User: The target is a cold-shock protein from Pseudonocardiaceae: MSTPPEQIPEHAAEQATVYRVADDGSVTVLRDDGLLVDADAAAVAEGGWRLLRPGQRVAVHRDGHGRVTAVRPPAG

The starting nanobody, numbered sequentially along its chain, is: QVQLVESGGGLVQAGGSLRLSCAASGYSASNKDYGWFRQAPGKEREGVAAMNKDGTLILYADSVKGRFTISRDKGKNTVYLQMDSLKPEDTATYYCAALSETPNHKLDPQWGQGTQVTVSS

Predicted complex (target, then binder):
Amino acid sequence: MSTPPEQIPEHAAEQATVYRVADDGSVTVLRDDGLLVDADAAAVAEGGWRLLRPGQRVAVHRDGHGRVTAVRPPAG
Amino acid sequence: QVQLVESGGGLVQAGGSLRLSCAASGYSASNKDYGWFRQAPGKEREGVAAMNKDGTLILYADSVKGRFTISRDKGKNTVYLQMDSLKPEDTATYYCAALSETPNHKLDPQWGQGTQVTVSS
Repeated sequence: MSTPPEQIPEHAAEQATVYRVADDGSVTVLRDDGLLVDADAAAVAEGGWRLLRPGQRVAVHRDGHGRVTAVRPPAG
Repeated sequence: QVQLVESGGGLVQAGGSLRLSCAASGYSASNKDYGWFRQAPGKEREGVAAMNKDGTLILYADSVKGRFTISRDKGKNTVYLQMDSLKPEDTATYYCAALSETPNHKLDPQWGQGTQVTVSS
């Protein structure tokens, strides 16, 4: 009802797919639970991307206040 | 709030095609972004395609790009997923969702019931 049946573990990165890459270096990602999440250019830069494109799988990291701090390649 | 009903799933041989439909009804159904997601047994759910309300932004996951096409009939509030060149790894339950943004925690994404797609080799 409030969330999809899958739960994100407390310390695990959130799995998502890049939805849009903006000209200013920020992105919008589509989380696997249907939520659209914005990440600013600083968070994208933390991932060290050579070329980030719509359709790529990413992991979203947040700080203790829920702010997106990094968009990284998925683990493994 | 929207109500979503998927249809069009089934059993198909590799290389074949299926067209999924997602009939959307309810308040603001025409004013939502929609996505298609899939979940195979033992795997995490993943987004495969999405479209904003204006049709000007379209997402395809790399794994389906060039094979799947999302489209929308605004007059019928119906979102489609045309799946061509199907592979056994496309086997999954496919879900339609009305997408939501993270800051609006009171409006969770709305999900359909899912439709099974099975691709045999």

Advisor: All structures and binding effects here are computed by a model, not measured.

User: What is the verdict on D33V/N52L/E101L?

Advisor: Strongly detrimental, by prediction. In the parent, the best design so far, Asp33 in CDR1 and Asn52 in CDR2 hydrogen-bond with target Tyr19, while Glu101 in CDR3 rests against target Leu36. Hydrophobic replacements may cost that polar anchoring, but the variant has no reliable pose to check.

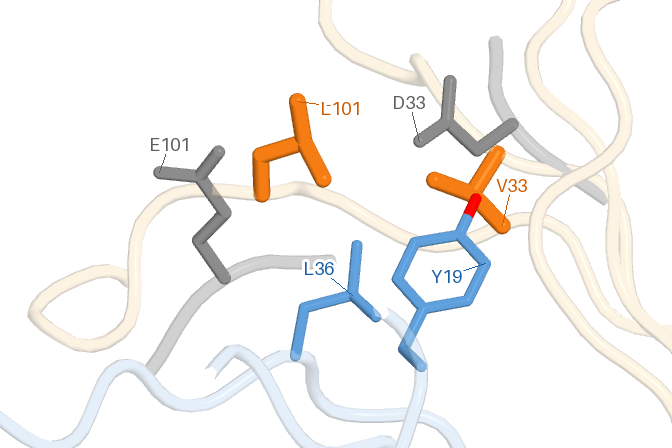
D33V and E101L near target Tyr19 and Leu36, overlaid on the parent's pose, with old side chains gray, new ones orange and target residues blue. The close-ups each come from a single predicted structure, whose polar contacts are dashed; the text follows the consensus of the predictions, so the two can differ.

User: I claim A50F/M51Q/E101K is predicted to bind better than the parent. Do you agree?

Advisor: No, it is predicted to bind far worse. In CDR2, Ala50 lies against target Tyr19 and Met51 only grazes it, while Lys101 reverses a charge beside target Leu36. With no dependable pose, the cause stays open.

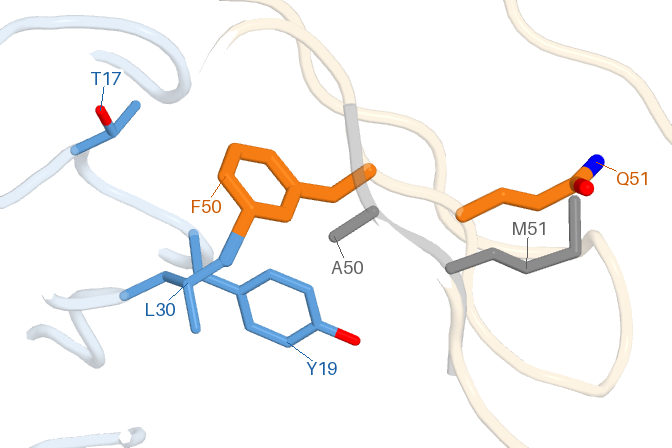
A50F and M51Q with target Thr17, Tyr19 and Leu30.

User: Does N52S/L59I/T102N favour or disfavour binding?

Advisor: It favours predicted binding and becomes the parent. Ser52 gives up the hydrogen bond to target Tyr19. Ile59, also in CDR2, keeps Tyr19 but leaves target Thr17 and Leu30, and Asn102 in CDR3 loses the backbone pairing with target Leu36. These losses do not explain the gain.

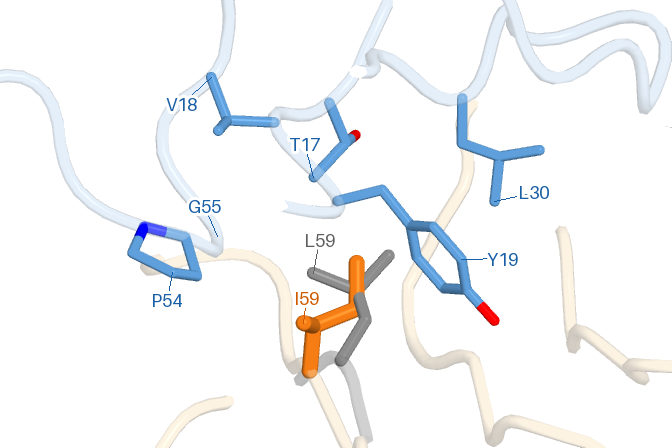
L59I with target Thr17, Tyr19 and Leu30.

User: What is the verdict on L57Q/S100D/E101L?

Advisor: Beneficial in the model, so it is carried forward. The pose shifts. Gln57 in CDR2 trades packing on target Arg20 for a hydrogen bond to the Tyr19 backbone. Leu101 nestles against target Tyr19 and Leu36, where glutamate now made little contact, plausibly a better match for that hydrophobic surface. These gains may outweigh losses that include position 100's backbone bonds to target Gly34 and Leu36 and binder Asp33's bond to Tyr19.

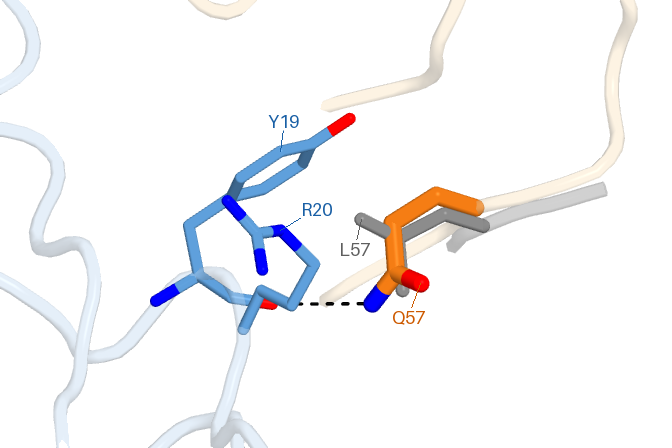
L57Q with target Tyr19 and Arg20.

User: Would you agree that S52V/D100E/L107I binds better in the model?

Advisor: No, predicted binding is much worse. The original residues only brush the target: Ser52 at Tyr19, and CDR3's Asp100 and Leu107 at Leu36 and Leu35. No credible pose emerges to explain the drop.

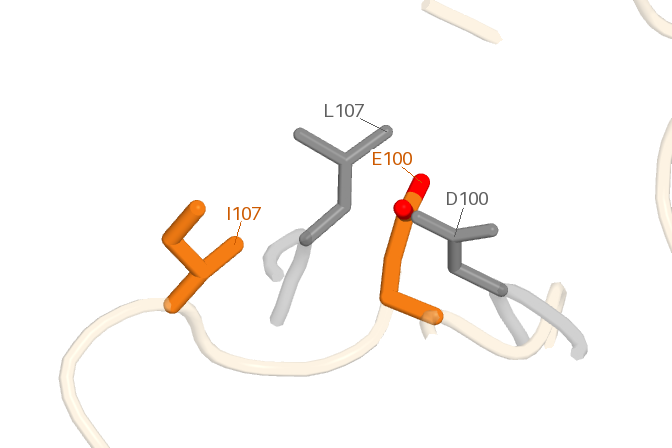
D100E and L107I, with no target residue close enough to draw.

User: Comment on how I59F/L101I/P103M affects binding.

Advisor: It strongly disfavours predicted binding. Ile59 and Leu101 both lean on target Tyr19, while Pro103 in CDR3 skims target Asp38. The replacements are all hydrophobic, so shape may be the problem, though the pose is too uncertain to tell.

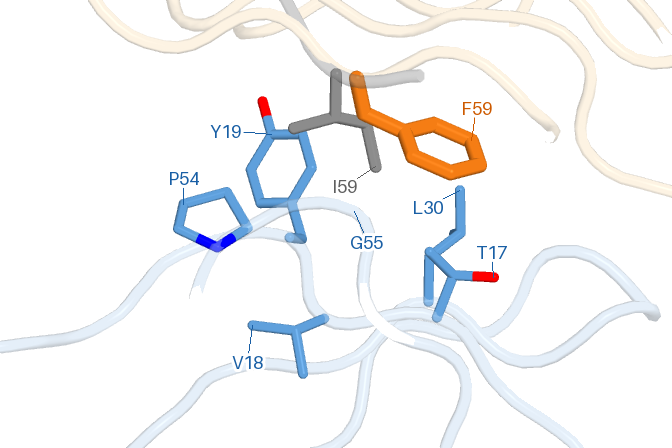
I59F with target Thr17, Tyr19 and Leu30.

User: And the verdict on I59E?

Advisor: Highly detrimental, as modelled, with no trustworthy pose. Ile59 packs against target Tyr19, and a carboxylate there probably pays for shedding water without gaining a charged partner.

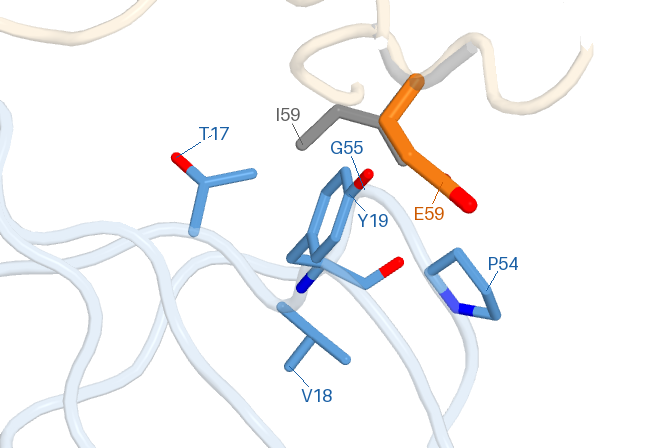
I59E overlaid on the parent's pose, with target Thr17, Val18 and Tyr19.

User: Suppose I say S52V alone improves predicted binding. Do you agree?

Advisor: I disagree; it is predicted to bind far worse. Valine, like serine, hardly reaches target Tyr19, but Leu99 in CDR3 loses target Leu30. The effect may be indirect, through loop shape, and could account for the earlier result with S52V.

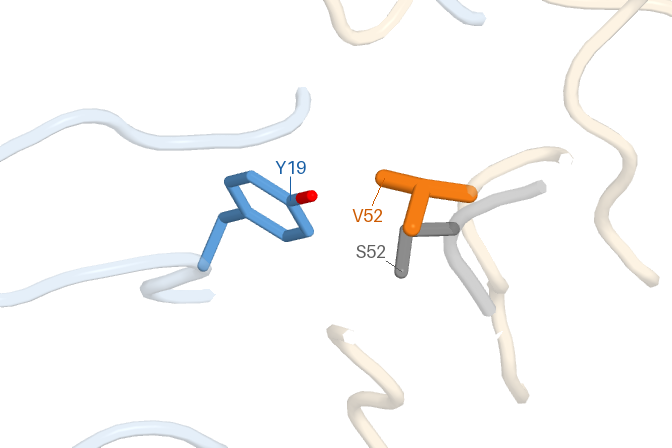
S52V with target Tyr19.

User: Does L101S help or hinder binding?

Advisor: It greatly hinders predicted binding. Leucine bridges target Tyr19 and Leu36, whereas serine holds no lasting contact. Binder Gln57 and Pro109 also lose packing, and renewed Tyr19 contacts from binder Asp33 and Ala50 do not compensate. This isolates Leu101 as important, probably for covering hydrophobic surface.

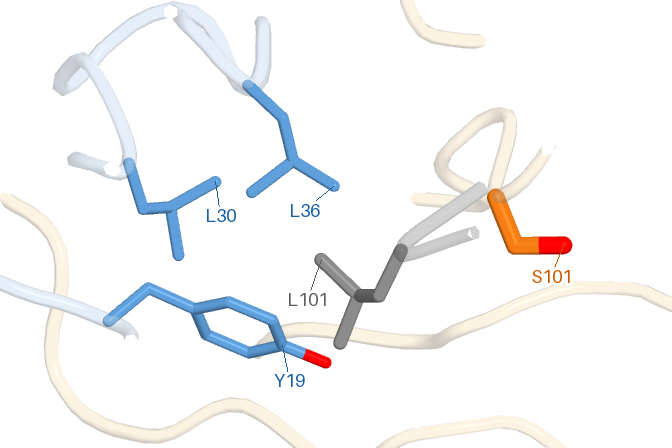
L101S with target Tyr19, Leu30 and Leu36.

User: What is the verdict on P109Y?

Advisor: Very detrimental, by prediction. Pro109 in CDR3 fits against target Gly34 and Leu35. Tyrosine may crowd that spot or loosen the loop, but there is no reliable pose to confirm either.

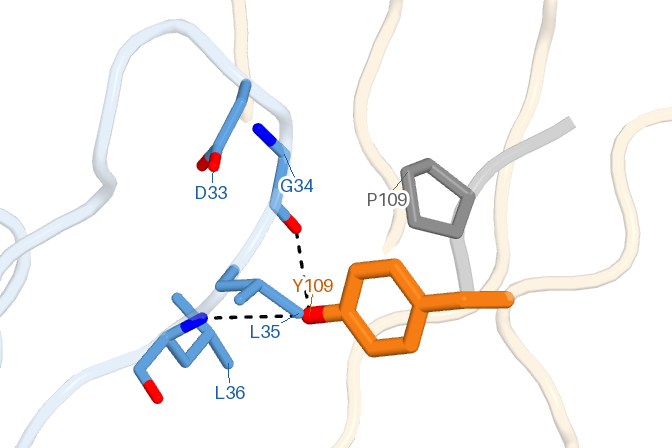
P109Y with target Gly34 and Leu35.

User: My claim is that Q57R/L101Y/P103L beats the parent in the model. Is that so?

Advisor: No, it is expected to bind far worse. Arg57 loses the bond to the target's Tyr19 backbone and brings positive charge near target Arg20. In a shifted pose, Tyr101 leaves Tyr19 for target Thr28, Leu36 and Asp38, hydrogen-bonding to the last, and Leu103 meets target Leu35. Repulsion and displacement may outweigh the new contacts.

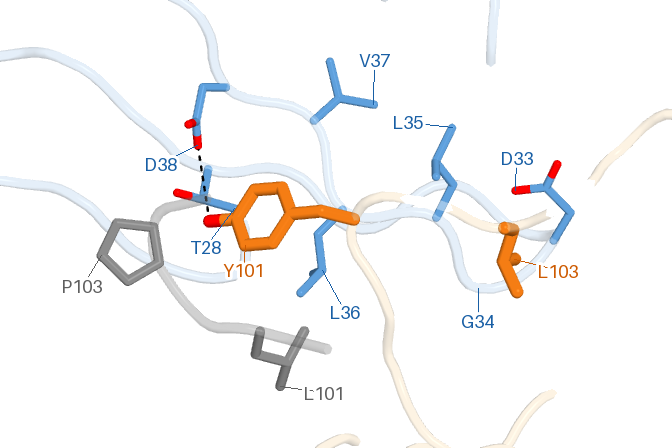
L101Y and P103L with target Thr28, Leu35, Leu36 and Asp38, the parent overlaid on the new pose.

User: Does L101F/H105T/D108N favour or disfavour binding?

Advisor: It heavily disfavours predicted binding. Phe101 also abandons target Tyr19 for Thr28, Leu36 and Asp38. Further along CDR3, Thr105 loses histidine's contacts with Leu36 and Asp38, and Asn108 loses a faint touch on target Leu35. The pose moves, giving binder Asp33 a salt bridge to target Arg20 but breaking framework hydrogen bonds to target Asp32 and Gly55, which may matter more.

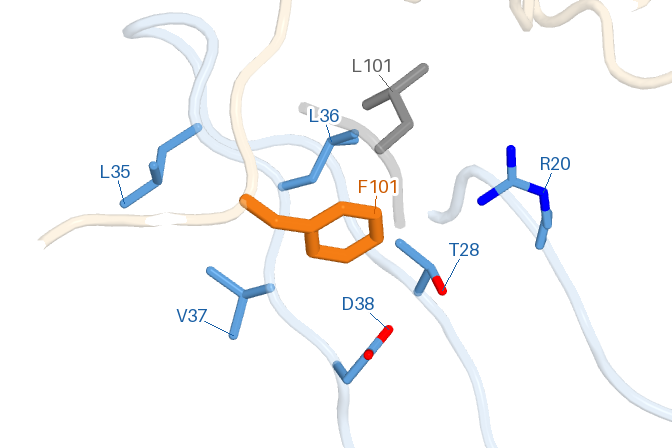
L101F with target Thr28, Leu36 and Asp38, the parent overlaid on the new pose.

User: What is the verdict on L99Y?

Advisor: Strongly detrimental in the model, which finds no convincing pose. Leu99 sits against target Leu30 and Gly34, where a large ring with a polar tip probably fits poorly.

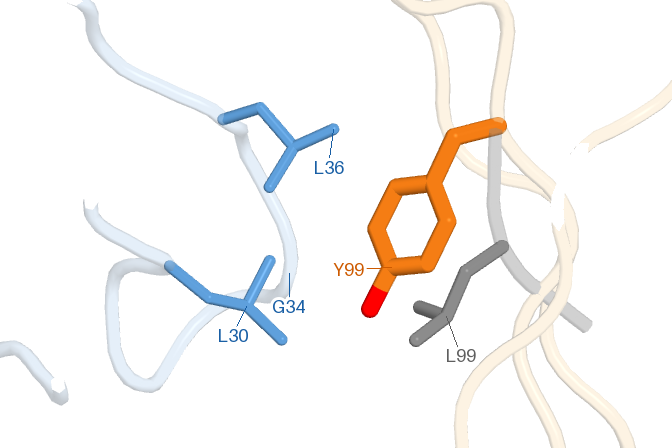
L99Y with target Leu30, Gly34 and Leu36.

User: I claim Q57L/I59L/L101E is the better predicted binder. Agree or disagree?

Advisor: Disagree; predicted binding falls sharply, and the pose is unresolved. All three positions touch target Tyr19 in the parent and revert to their starting residues. Losing Gln57's hydrogen bond and Leu101's hydrophobic packing is a plausible cause.

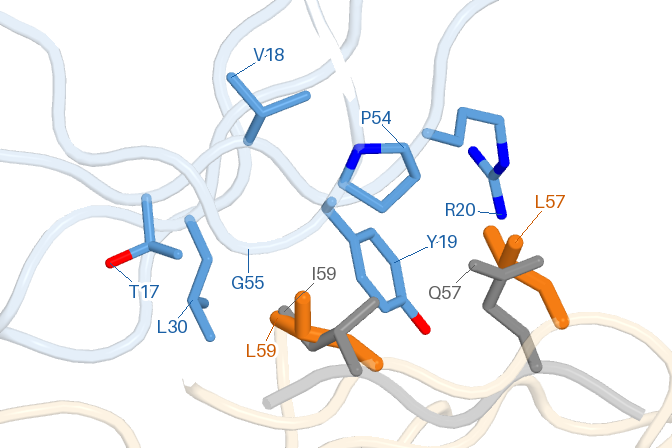
Q57L and I59L with target Thr17, Tyr19, Arg20 and Leu30.

User: Comment on whether Q57Y favours binding.

Advisor: It favours predicted binding and becomes the parent. Tyr57 keeps both the packing on target Tyr19 and the bond to its backbone, and adds packing on target Arg20. Tyrosine appears to combine leucine's coverage with glutamine's hydrogen bonding.

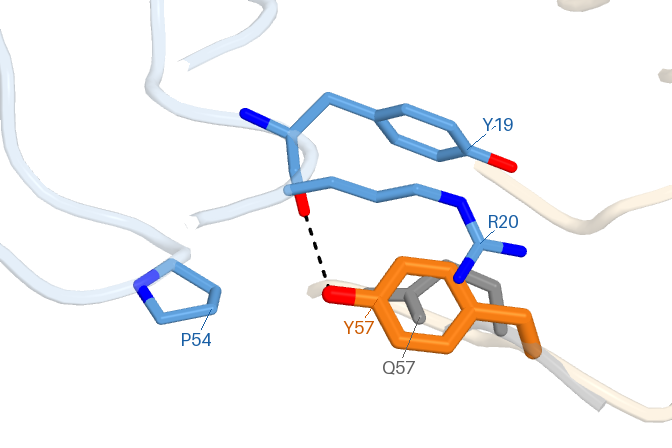
Q57Y with target Tyr19, Arg20 and Pro54.

User: What is the verdict on S52P?

Advisor: Severely detrimental, as predicted. Proline stays at the fringe of target Tyr19. Framework Asp62 gains packing on target Gly55, but Lys106 in CDR3 loses its salt bridge to target Asp38. As with valine, the effect seems indirect, perhaps through the shape of CDR2.

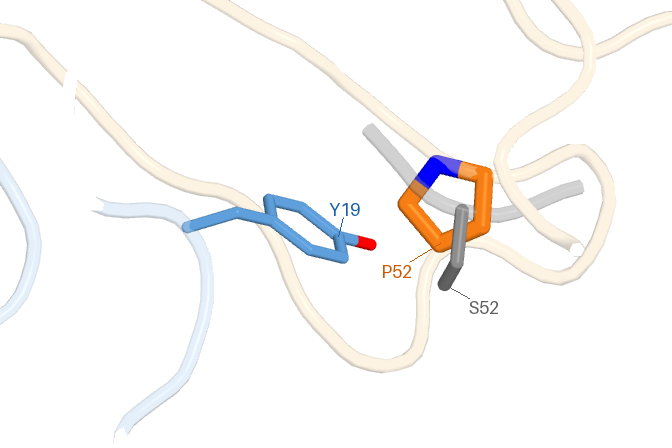
S52P with target Tyr19.

User: Would you agree that S52N/Y57F/I59L improves predicted binding?

Advisor: No, the model expects far worse binding. Phe57 still covers target Tyr19 and Arg20 but lacks the hydroxyl for the backbone bond. Asn52 only grazes those residues, Leu59 adds target Thr17 and Pro54, and binder Leu99 slips off target Leu30. The missing bond is a plausible contributor, though not isolated.

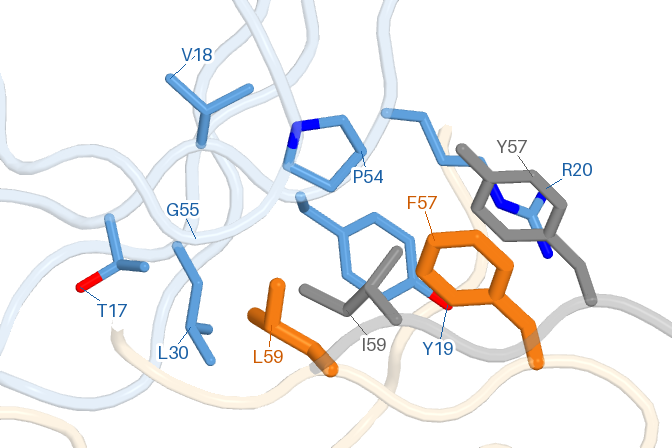
Y57F and I59L with target Thr17, Tyr19, Arg20 and Pro54.

User: Does A50F/Y57H/K106R favour or disfavour binding?

Advisor: It disfavours predicted binding. His57 preserves tyrosine's contacts, but Arg106 swaps the salt bridge with target Asp38 for a bond to the Leu36 backbone. Phe50 and Leu101 now press on target Leu30, while binder Phe37 and Leu99 lose it. Crowding there or the lost charge pair could be responsible.

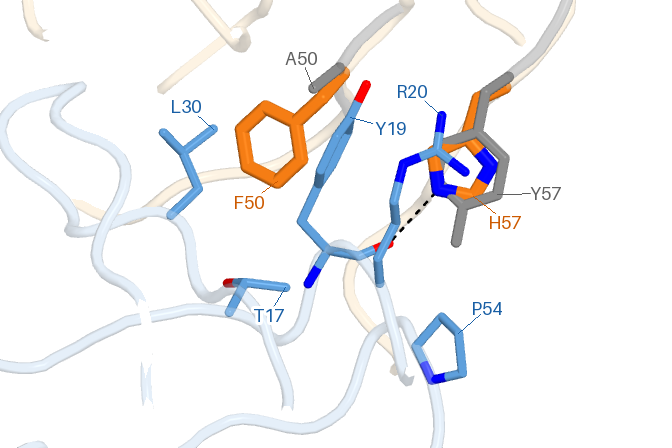
A50F and Y57H with target Thr17, Tyr19, Arg20 and Leu30.

User: What is the verdict on Y57F/L101F/N102E?

Advisor: Strongly detrimental, by prediction. Glu102, replacing a residue with no stable contact, forms salt bridges with target Arg31 and Arg62 and pairs with the Leu36 backbone, though it nears target Glu14. However, Phe57 loses its hydrogen bond, Phe101 leaves target Tyr19, and binder Asp62 lets go of target Arg53, Gly55 and Gln56. The new contacts seem to come at the expense of existing anchors.

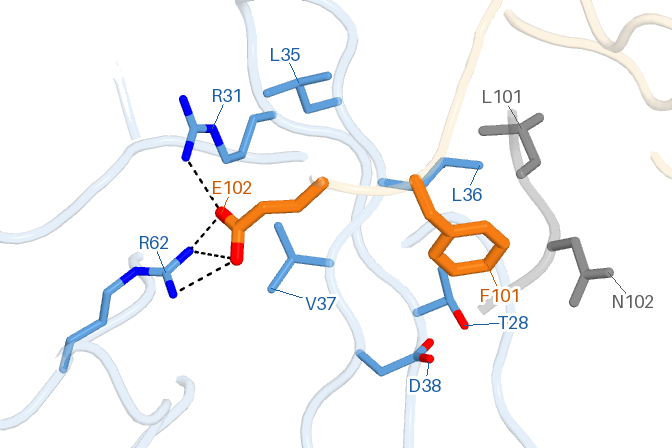
L101F and N102E with target Thr28, Arg31, Leu36, Asp38 and Arg62, the parent overlaid on the new pose.

User: Which design is best overall?

Advisor: The one carrying N52S/L57Y/L59I/S100D/E101L/T102N, which has a confidently modelled interface and is predicted to bind far better than the start: QVQLVESGGGLVQAGGSLRLSCAASGYSASNKDYGWFRQAPGKEREGVAAMSKDGTYIIYADSVKGRFTISRDKGKNTVYLQMDSLKPEDTATYYCAALDLNPNHKLDPQWGQGTQVTVSS

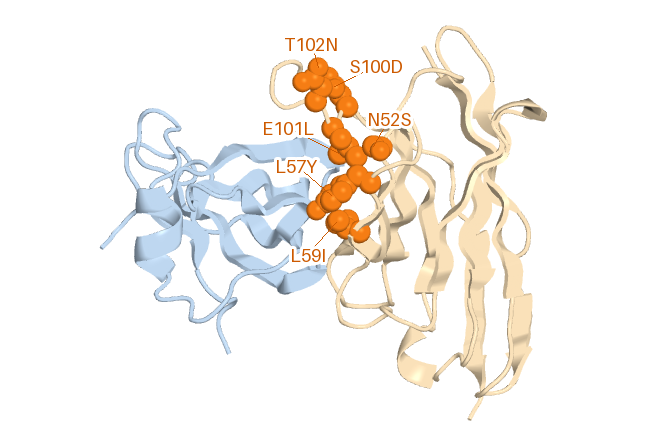
The final complex, with the target pale blue, the binder pale orange and side chains that differ from the start as orange spheres.

User: What does this target want from a binder?

Advisor: The predictions favour covering the strand surface formed by target Tyr19, Leu30 and Leu36. Binder position 57 does best with tyrosine, which both packs and hydrogen-bonds to the Tyr19 backbone. Aliphatic side chains suit the rest: Ile59 on Tyr19, Leu101 between Tyr19 and Leu36, and Leu99 on Leu30 and Gly34. Position 52 favours serine despite little direct contact.

Around this core, binder Pro109 fits against target Gly34 and Leu35, and framework Phe37, Gly47 and Trp111 meet the target's Asp32 to Gly34 turn. Binder Asp62 and Lys106 form salt bridges with target Arg53 and Asp38.

Single mutations argue against glutamate at 59, serine at 101, tyrosine at 99 or 109, and valine or proline at 52. Less certainly, combined mutations argue against aromatic rings at 101 and against phenylalanine or arginine at 57. The predictions favour keeping these anchors over adding contacts that displace them.